Nanobody variants against a bacterial fluoroacetyl-CoA thioesterase

The target was a bacterial fluoroacetyl-CoA thioesterase, and the binder was a nanobody (VHH).

Target sequence: MKANVPLGASAEVSLKASPETLASYVGSGGLDVFSTPWMIALMERAAAAAAEPCLDPAFTTVGIAVDVRHLAGTPPGATVKAVAKLISADGARLTFEVRAEDPWGLIGEGRHERMIVDADRFLGRVSGRASGAPGNEEGR

Starting nanobody: EVQLVESGGGLVQPGRSLTLSCAASGFTITDYAMGWYRQAPGKQRELVAAITSLWNEYADSVKGRFTISRDNAKNSIYLQMNSLRPEDTALYYCAAFDRITYRWYWGQGTQVTVSS

Predicted complex (target, then binder):
Amino acid sequence: MKANVPLGASAEVSLKASPETLASYVGSGGLDVFSTPWMIALMERAAAAAAEPCLDPAFTTVGIAVDVRHLAGTPPGATVKAVAKLISADGARLTFEVRAEDPWGLIGEGRHERMIVDADRFLGRVSGRASGAPGNEEGR
Amino acid sequence: EVQLVESGGGLVQPGRSLTLSCAASGFTITDYAMGWYRQAPGKQRELVAAITSLWNEYADSVKGRFTISRDNAKNSIYLQMNSLRPEDTALYYCAAFDRITYRWYWGQGTQVTVSS
Repeated sequence: MKANVPLGASAEVSLKASPETLASYVGSGGLDVFSTPWMIALMERAAAAAAEPCLDPAFTTVGIAVDVRHLAGTPPGATVKAVAKLISADGARLTFEVRAEDPWGLIGEGRHERMIVDADRFLGRVSGRASGAPGNEEGR
Repeated sequence: EVQLVESGGGLVQPGRSLTLSCAASGFTITDYAMGWYRQAPGKQRELVAAITSLWNEYADSVKGRFTISRDNAKNSIYLQMNSLRPEDTALYYCAAFDRITYRWYWGQGTQVTVSS
């Protein structure tokens, strides 16, 4: 691997619970509350932001696992913040502790895993799956 | 039974001030996500301000002009609205949101109209 993300690397990101982030809009439920998919998206953005400064330009991370709990609802318009912190690295596999808060406290927490990948090679494997081309896959 | 009763709306000229009040009964306001929402004709209901223990939330369009506050002894929240503009014209609702059960409680709303 051409990158070394240090343990403890962290980042925080935030957004307002705009109409497009609500469960009723994304189709993940019928209520006008901040949706679980968007909480997860925000946690993922935080984890990606924590890793990105440590990578050579040819590399990025892709999400491979999410194991989180959504503990409380957030009303429309309120700010949600997510924090990710790298707690473990095994080669290219990164494990983050992730948390989310709104103005009333903790709304979610758990683990998120990302893989460091060469961006061009990863996209080539994705295109090869769509085309079905023999021998185009990596990791035989 | 949970009740929210708003008061203080009215017709005012641009640049004037109003104070909205919301008296809550049937629950303690510190147990809920309390706030003010507004709905103008033809628009979606939007958060105006929320009061919390961590930070107070404001819509960008009202920052610096509106202030939310609470009086726990009176089980009430307030919205001080200064420098009112025609675009603040809306029906203003007091709301309580139970973040665990996802239940909403709404007042009837109080009309604020800003017009010369």

The site comprised target loops bearing L31, V33, L71 to P76, P103 and W104, with strand residues including K16, G77 to T79, K81, D102 and G105. Numbering is sequential along each chain rather than by an antibody scheme, and both chains have a W104. All structures and outcomes came from computation, and none was checked by experiment. Each design made one replacement in the template, meaning the best design up to that point.

1. T52V replaced a CDR2 threonine that lay against target P103 and W104 and hydrogen-bonded to the P103 backbone. Predicted binding was greatly reduced, and the nanobody could not be placed reliably. Valine has a methyl where threonine has a hydroxyl, and nonpolar bulk was probably a poor fit so near the target backbone.

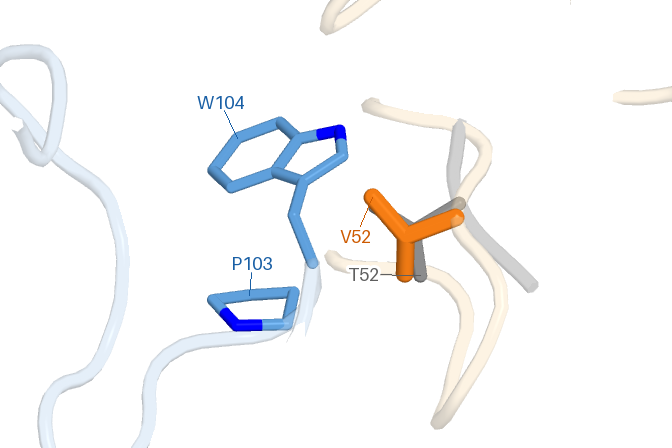
T52V beside target P103 and W104, with the old side chain gray, the new one orange and target residues blue. In every panel, a dashed line is a polar contact in that particular model; some don't hold up in repeat predictions, and the text doesn't count them.

2. E57G removed a CDR2 glutamate that formed a salt bridge with target K16, touched A78 and T79, and hydrogen-bonded to the side chain and backbone of T79. Computed binding went down sharply, leaving no dependable model of the complex. The likely cause was the loss of a carboxylate able to serve several polar partners at once.

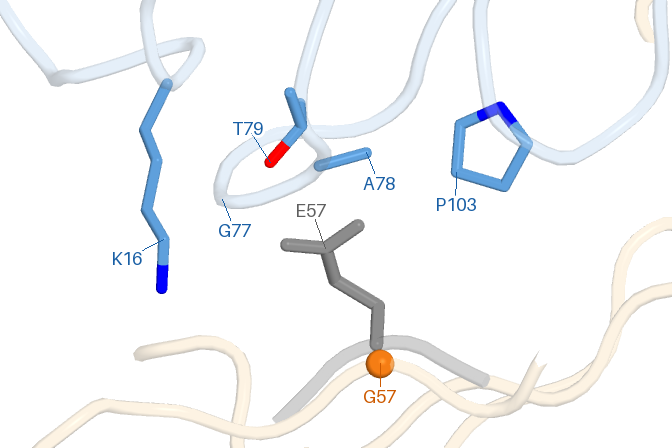
E57G laid onto the earlier design's pose, with target K16, A78 and T79.

3. R99K exchanged a CDR3 arginine that contacted target A72, G73 and W104, hydrogen-bonded to the G73 backbone and formed a salt bridge with D102. Predicted binding was improved, and this design became the template. Lysine kept the polar bonds and lost only the packing against G73. Its slimmer tip may have fitted more easily, although the contacts did not explain the gain.

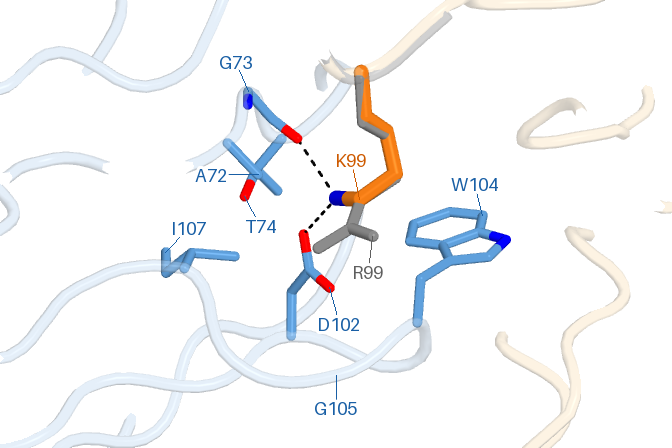
R99K among target A72, G73, D102 and W104.

4. L54S altered a CDR2 leucine resting against target P103 and W104. Predicted binding was essentially unchanged, so the template kept leucine. Serine hydrogen-bonded to the P103 backbone, which perhaps offset the lost nonpolar contact.

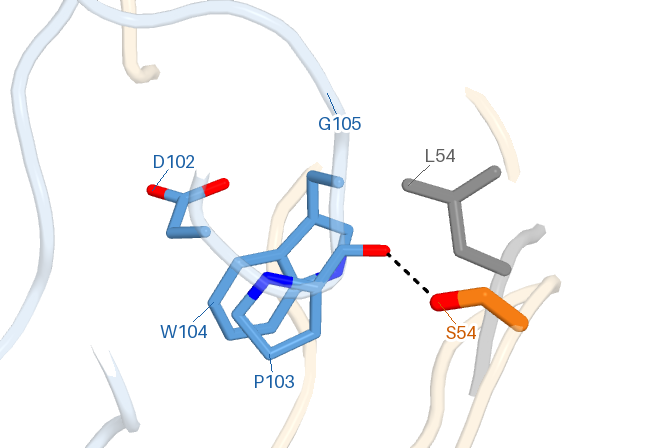
L54S with target D102, P103, W104 and G105.

5. Y102G removed a CDR3 ring that covered target L31, V33, A72 and G73. The design underperformed in silico and was set aside. Glycine only grazed L31 and V33. Binder K99 regained contact with target G73, and binder K63 no longer lay near the like charge of target K16, but these shifts apparently did not make up for uncovering a hydrophobic patch.

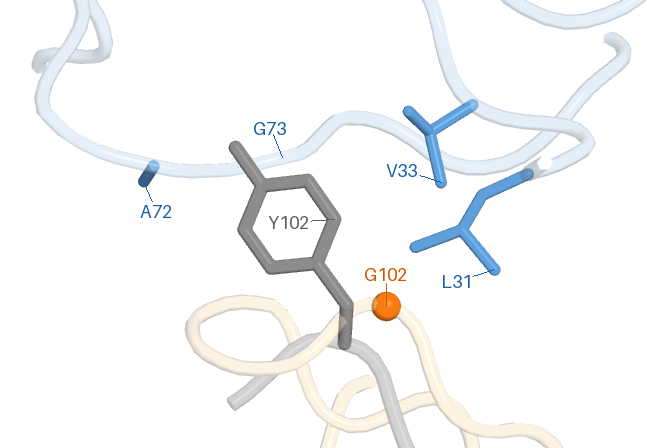
Y102G opposite target L31, V33, A72 and G73.

6. Y58A shortened a CDR2 residue whose backbone hydrogen-bonded to target K16. The replacement was predicted to be severely damaging, and no convincing bound arrangement emerged. Because that bond did not involve the side chain, the ring may have mattered by supporting the nanobody's own structure.

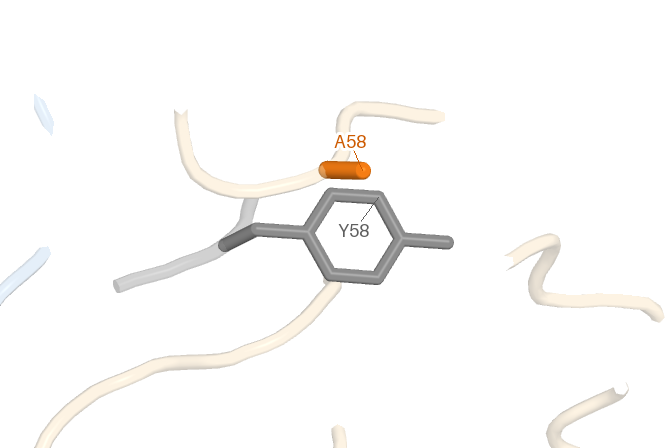
Y58A, with no target residue near enough to be drawn.

7. I51L changed a CDR2 isoleucine whose backbone hydrogen-bonded to target W104. The modelled interface deteriorated badly, and the nanobody's placement became uncertain. Leucine is the same size but branches farther from the backbone, which may have disturbed the packing beneath CDR2.

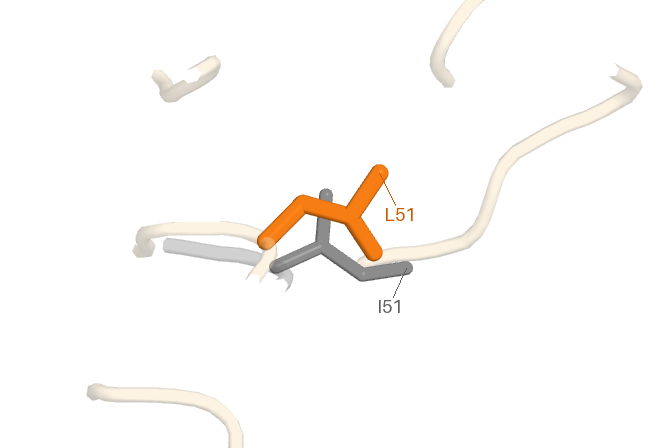
I51L, with no target residue within drawing distance.

8. S53P replaced a CDR2 serine that made only marginal contact with target P103 and W104. Computed binding went up, and the replacement was carried forward. Proline settled against target W104, while binder I51 lost its hydrogen bond to that residue and binder K63 was no longer close to target K16. The proline ring plausibly added nonpolar contact and stiffened the loop.

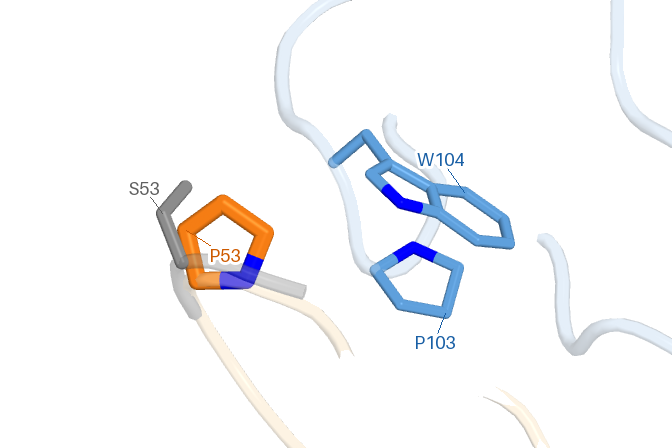
S53P next to target P103 and W104.

9. T52G removed the threonine side chain that touched target P103 and W104 and hydrogen-bonded to the P103 backbone. The design outperformed the template in silico and took its place. Glycine itself hardly met the target, but binder I51 recovered its bond to target W104, and binder L54 reached target G105. The freed space probably let the loop, now containing P53, seat more closely.

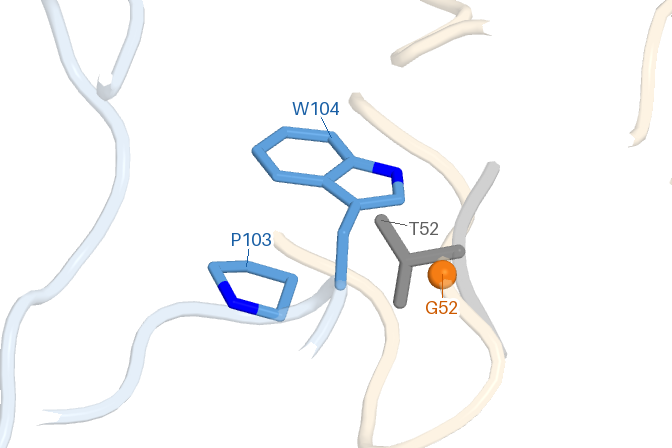
T52G with target P103 and W104.

10. A50V enlarged a CDR2 alanine lying against target W104. Predicted binding was much reduced, and alanine was retained. Valine touched both P103 and W104, so wider contact did not mean a better fit; its extra methyl groups may have crowded the target tryptophan.

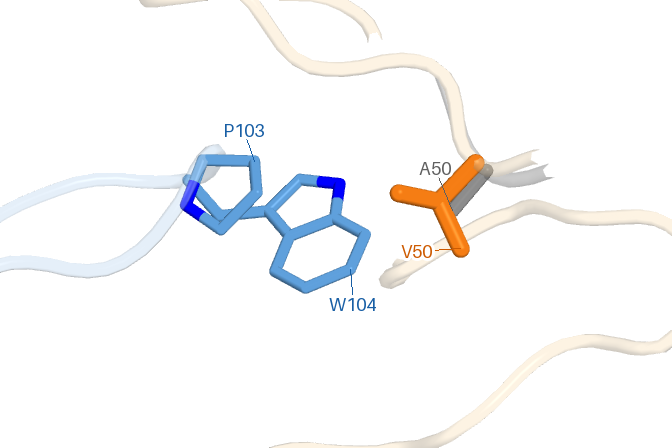
A50V facing target P103 and W104.

11. I51V trimmed the isoleucine whose backbone bonded to target W104. The replacement was predicted to be tolerated, without gain, and was not adopted. The hydrogen bond persisted. Valine shares the β-branching of isoleucine, which leucine lacks, suggesting that shape mattered here, although I51L was made in an earlier template.

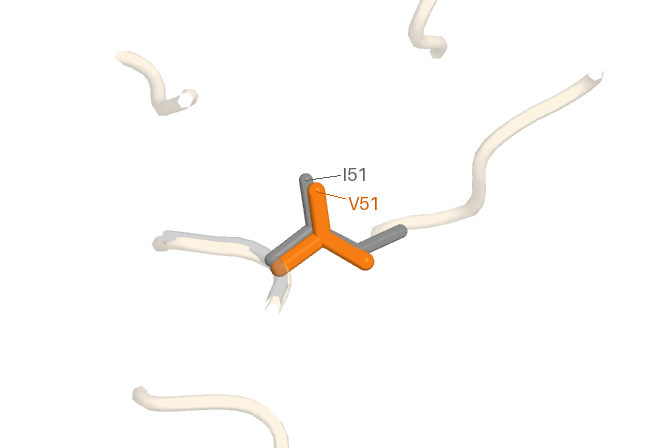
I51V, with no target residue close enough to appear.

12. Y58H exchanged the tyrosine whose backbone bonded to target K16. Computed binding stayed about level, and the template stood. Histidine preserved the bond. Set beside the earlier Y58A, this suggested that the position needed a ring, though not necessarily tyrosine's.

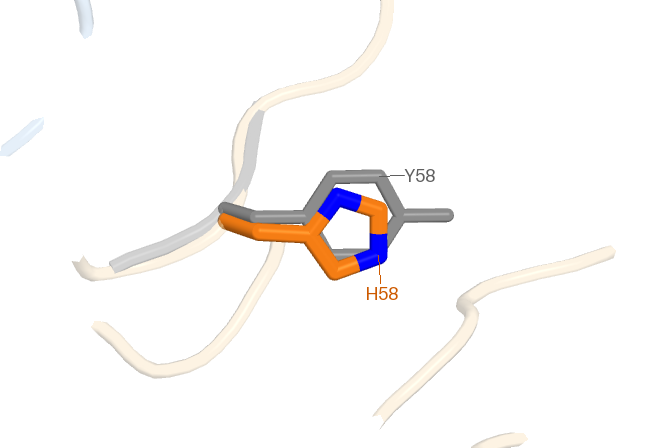
Y58H, with no target residue in drawing range.

13. A33G took the methyl group from a CDR1 alanine in contact with target W104. The modelled interface deteriorated markedly, and the design was dropped. Glycine scarcely reached the tryptophan. The methyl probably filled a small gap beside the ring, and glycine may also have loosened the backbone.

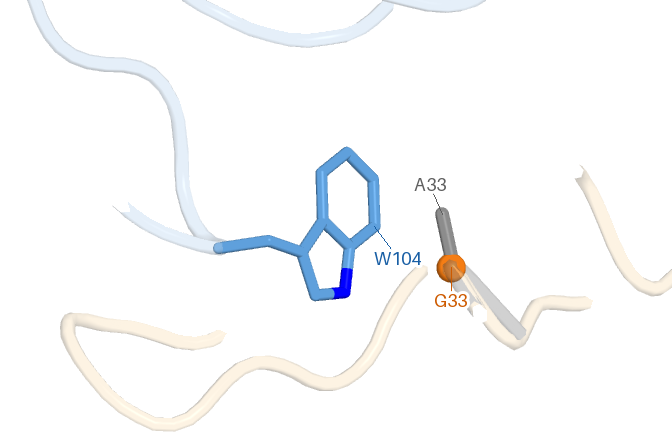
A33G beside target W104.

14. G52Y placed an aromatic ring where glycine had only skimmed target P103 and W104. This design underperformed heavily in silico and yielded no trustworthy complex. Together with the valine and glycine results, it pointed to a cramped position with little room for bulk.

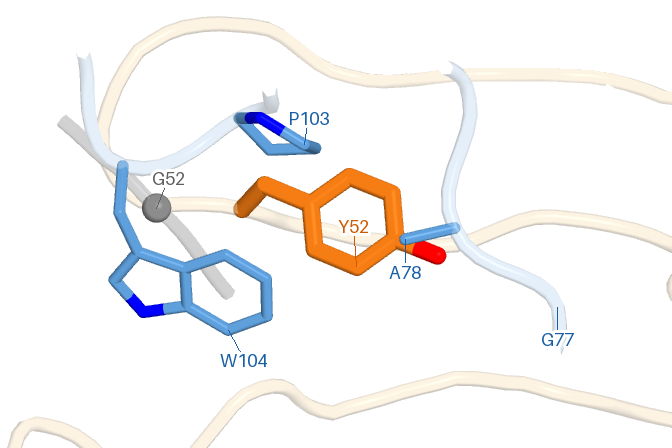
G52Y with target G77, A78, P103 and W104.

15. W104T replaced the nanobody's own CDR3 tryptophan, which leaned on target P75 and P76. Predicted binding was about unchanged, and the template was kept. Threonine made no lasting target contact, while binder framework residue L47 gained contact with target A78. The tryptophan seemingly contributed little, or its loss was offset.

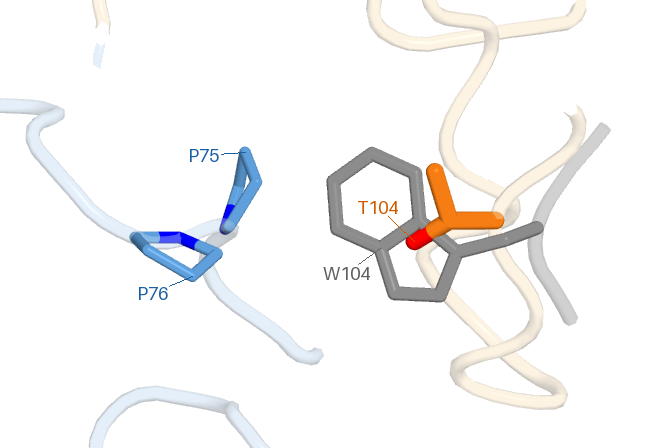
Binder W104T near target P75 and P76.

16. A59N changed a CDR2 alanine that just brushed target K16. The replacement was predicted to be neutral and was not carried forward. Asparagine engaged K16 no more closely, so its amide apparently found no useful partner.

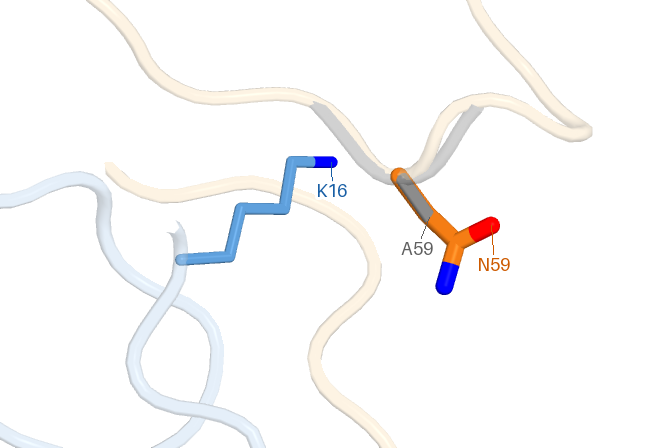
A59N near target K16.

17. W104L put an aliphatic side chain in place of the binder tryptophan that contacted target P75 and P76. Computed binding held roughly steady, leaving the template as it was. Leucine made only faint contact with P76, while binder L47 and Y102 gained contacts with target A78 and A72, respectively. As with threonine, the large ring appeared dispensable.

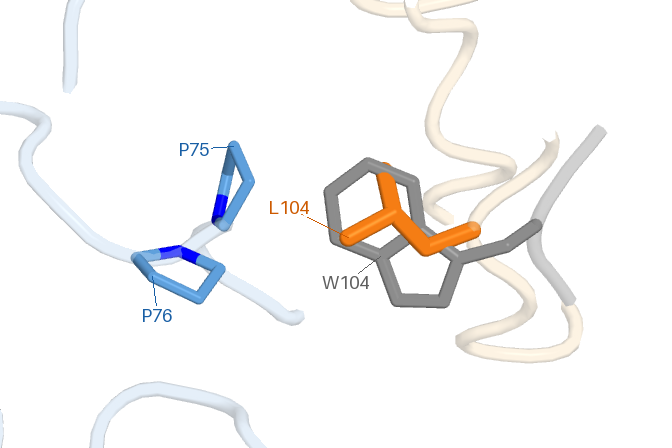
Binder W104L near target P75 and P76.

The best design combined R99K, S53P and T52G. It far outperformed the starting nanobody in silico, and its interface was modelled with confidence.

Final nanobody: EVQLVESGGGLVQPGRSLTLSCAASGFTITDYAMGWYRQAPGKQRELVAAIGPLWNEYADSVKGRFTISRDNAKNSIYLQMNSLRPEDTALYYCAAFDKITYRWYWGQGTQVTVSS

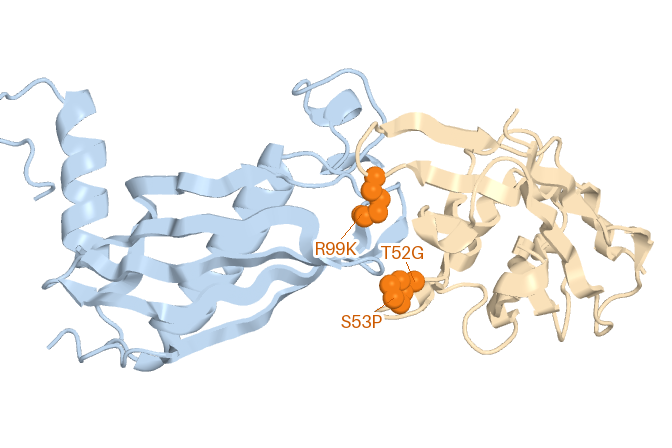
The whole final complex, with the target pale blue, the binder pale orange and the side chains that differ from the start as orange spheres.

The predictions favored a close fit around target P103 and W104, built from compact binder residues: alanine at 33 and 50, glycine at 52 and proline at 53. Size tolerance there was narrow, since glycine at 33, valine at 50, and valine or tyrosine at 52 all greatly reduced predicted binding. Beyond this cluster, the models favored glutamate at 57 for target K16 and T79, lysine at 99 for target D102 and the G73 backbone, and tyrosine at 102 to cover target L31 and V33. Stripping the side chain from 57 or 102 was predicted to be damaging.

Binder positions that bonded through their backbones also appeared to need particular side chains: a β-branched residue rather than leucine at 51, and a ring rather than alanine at 58. Binder positions 54, 59 and 104 accepted the replacements tried with little change in predicted binding, and offered the most room for variation.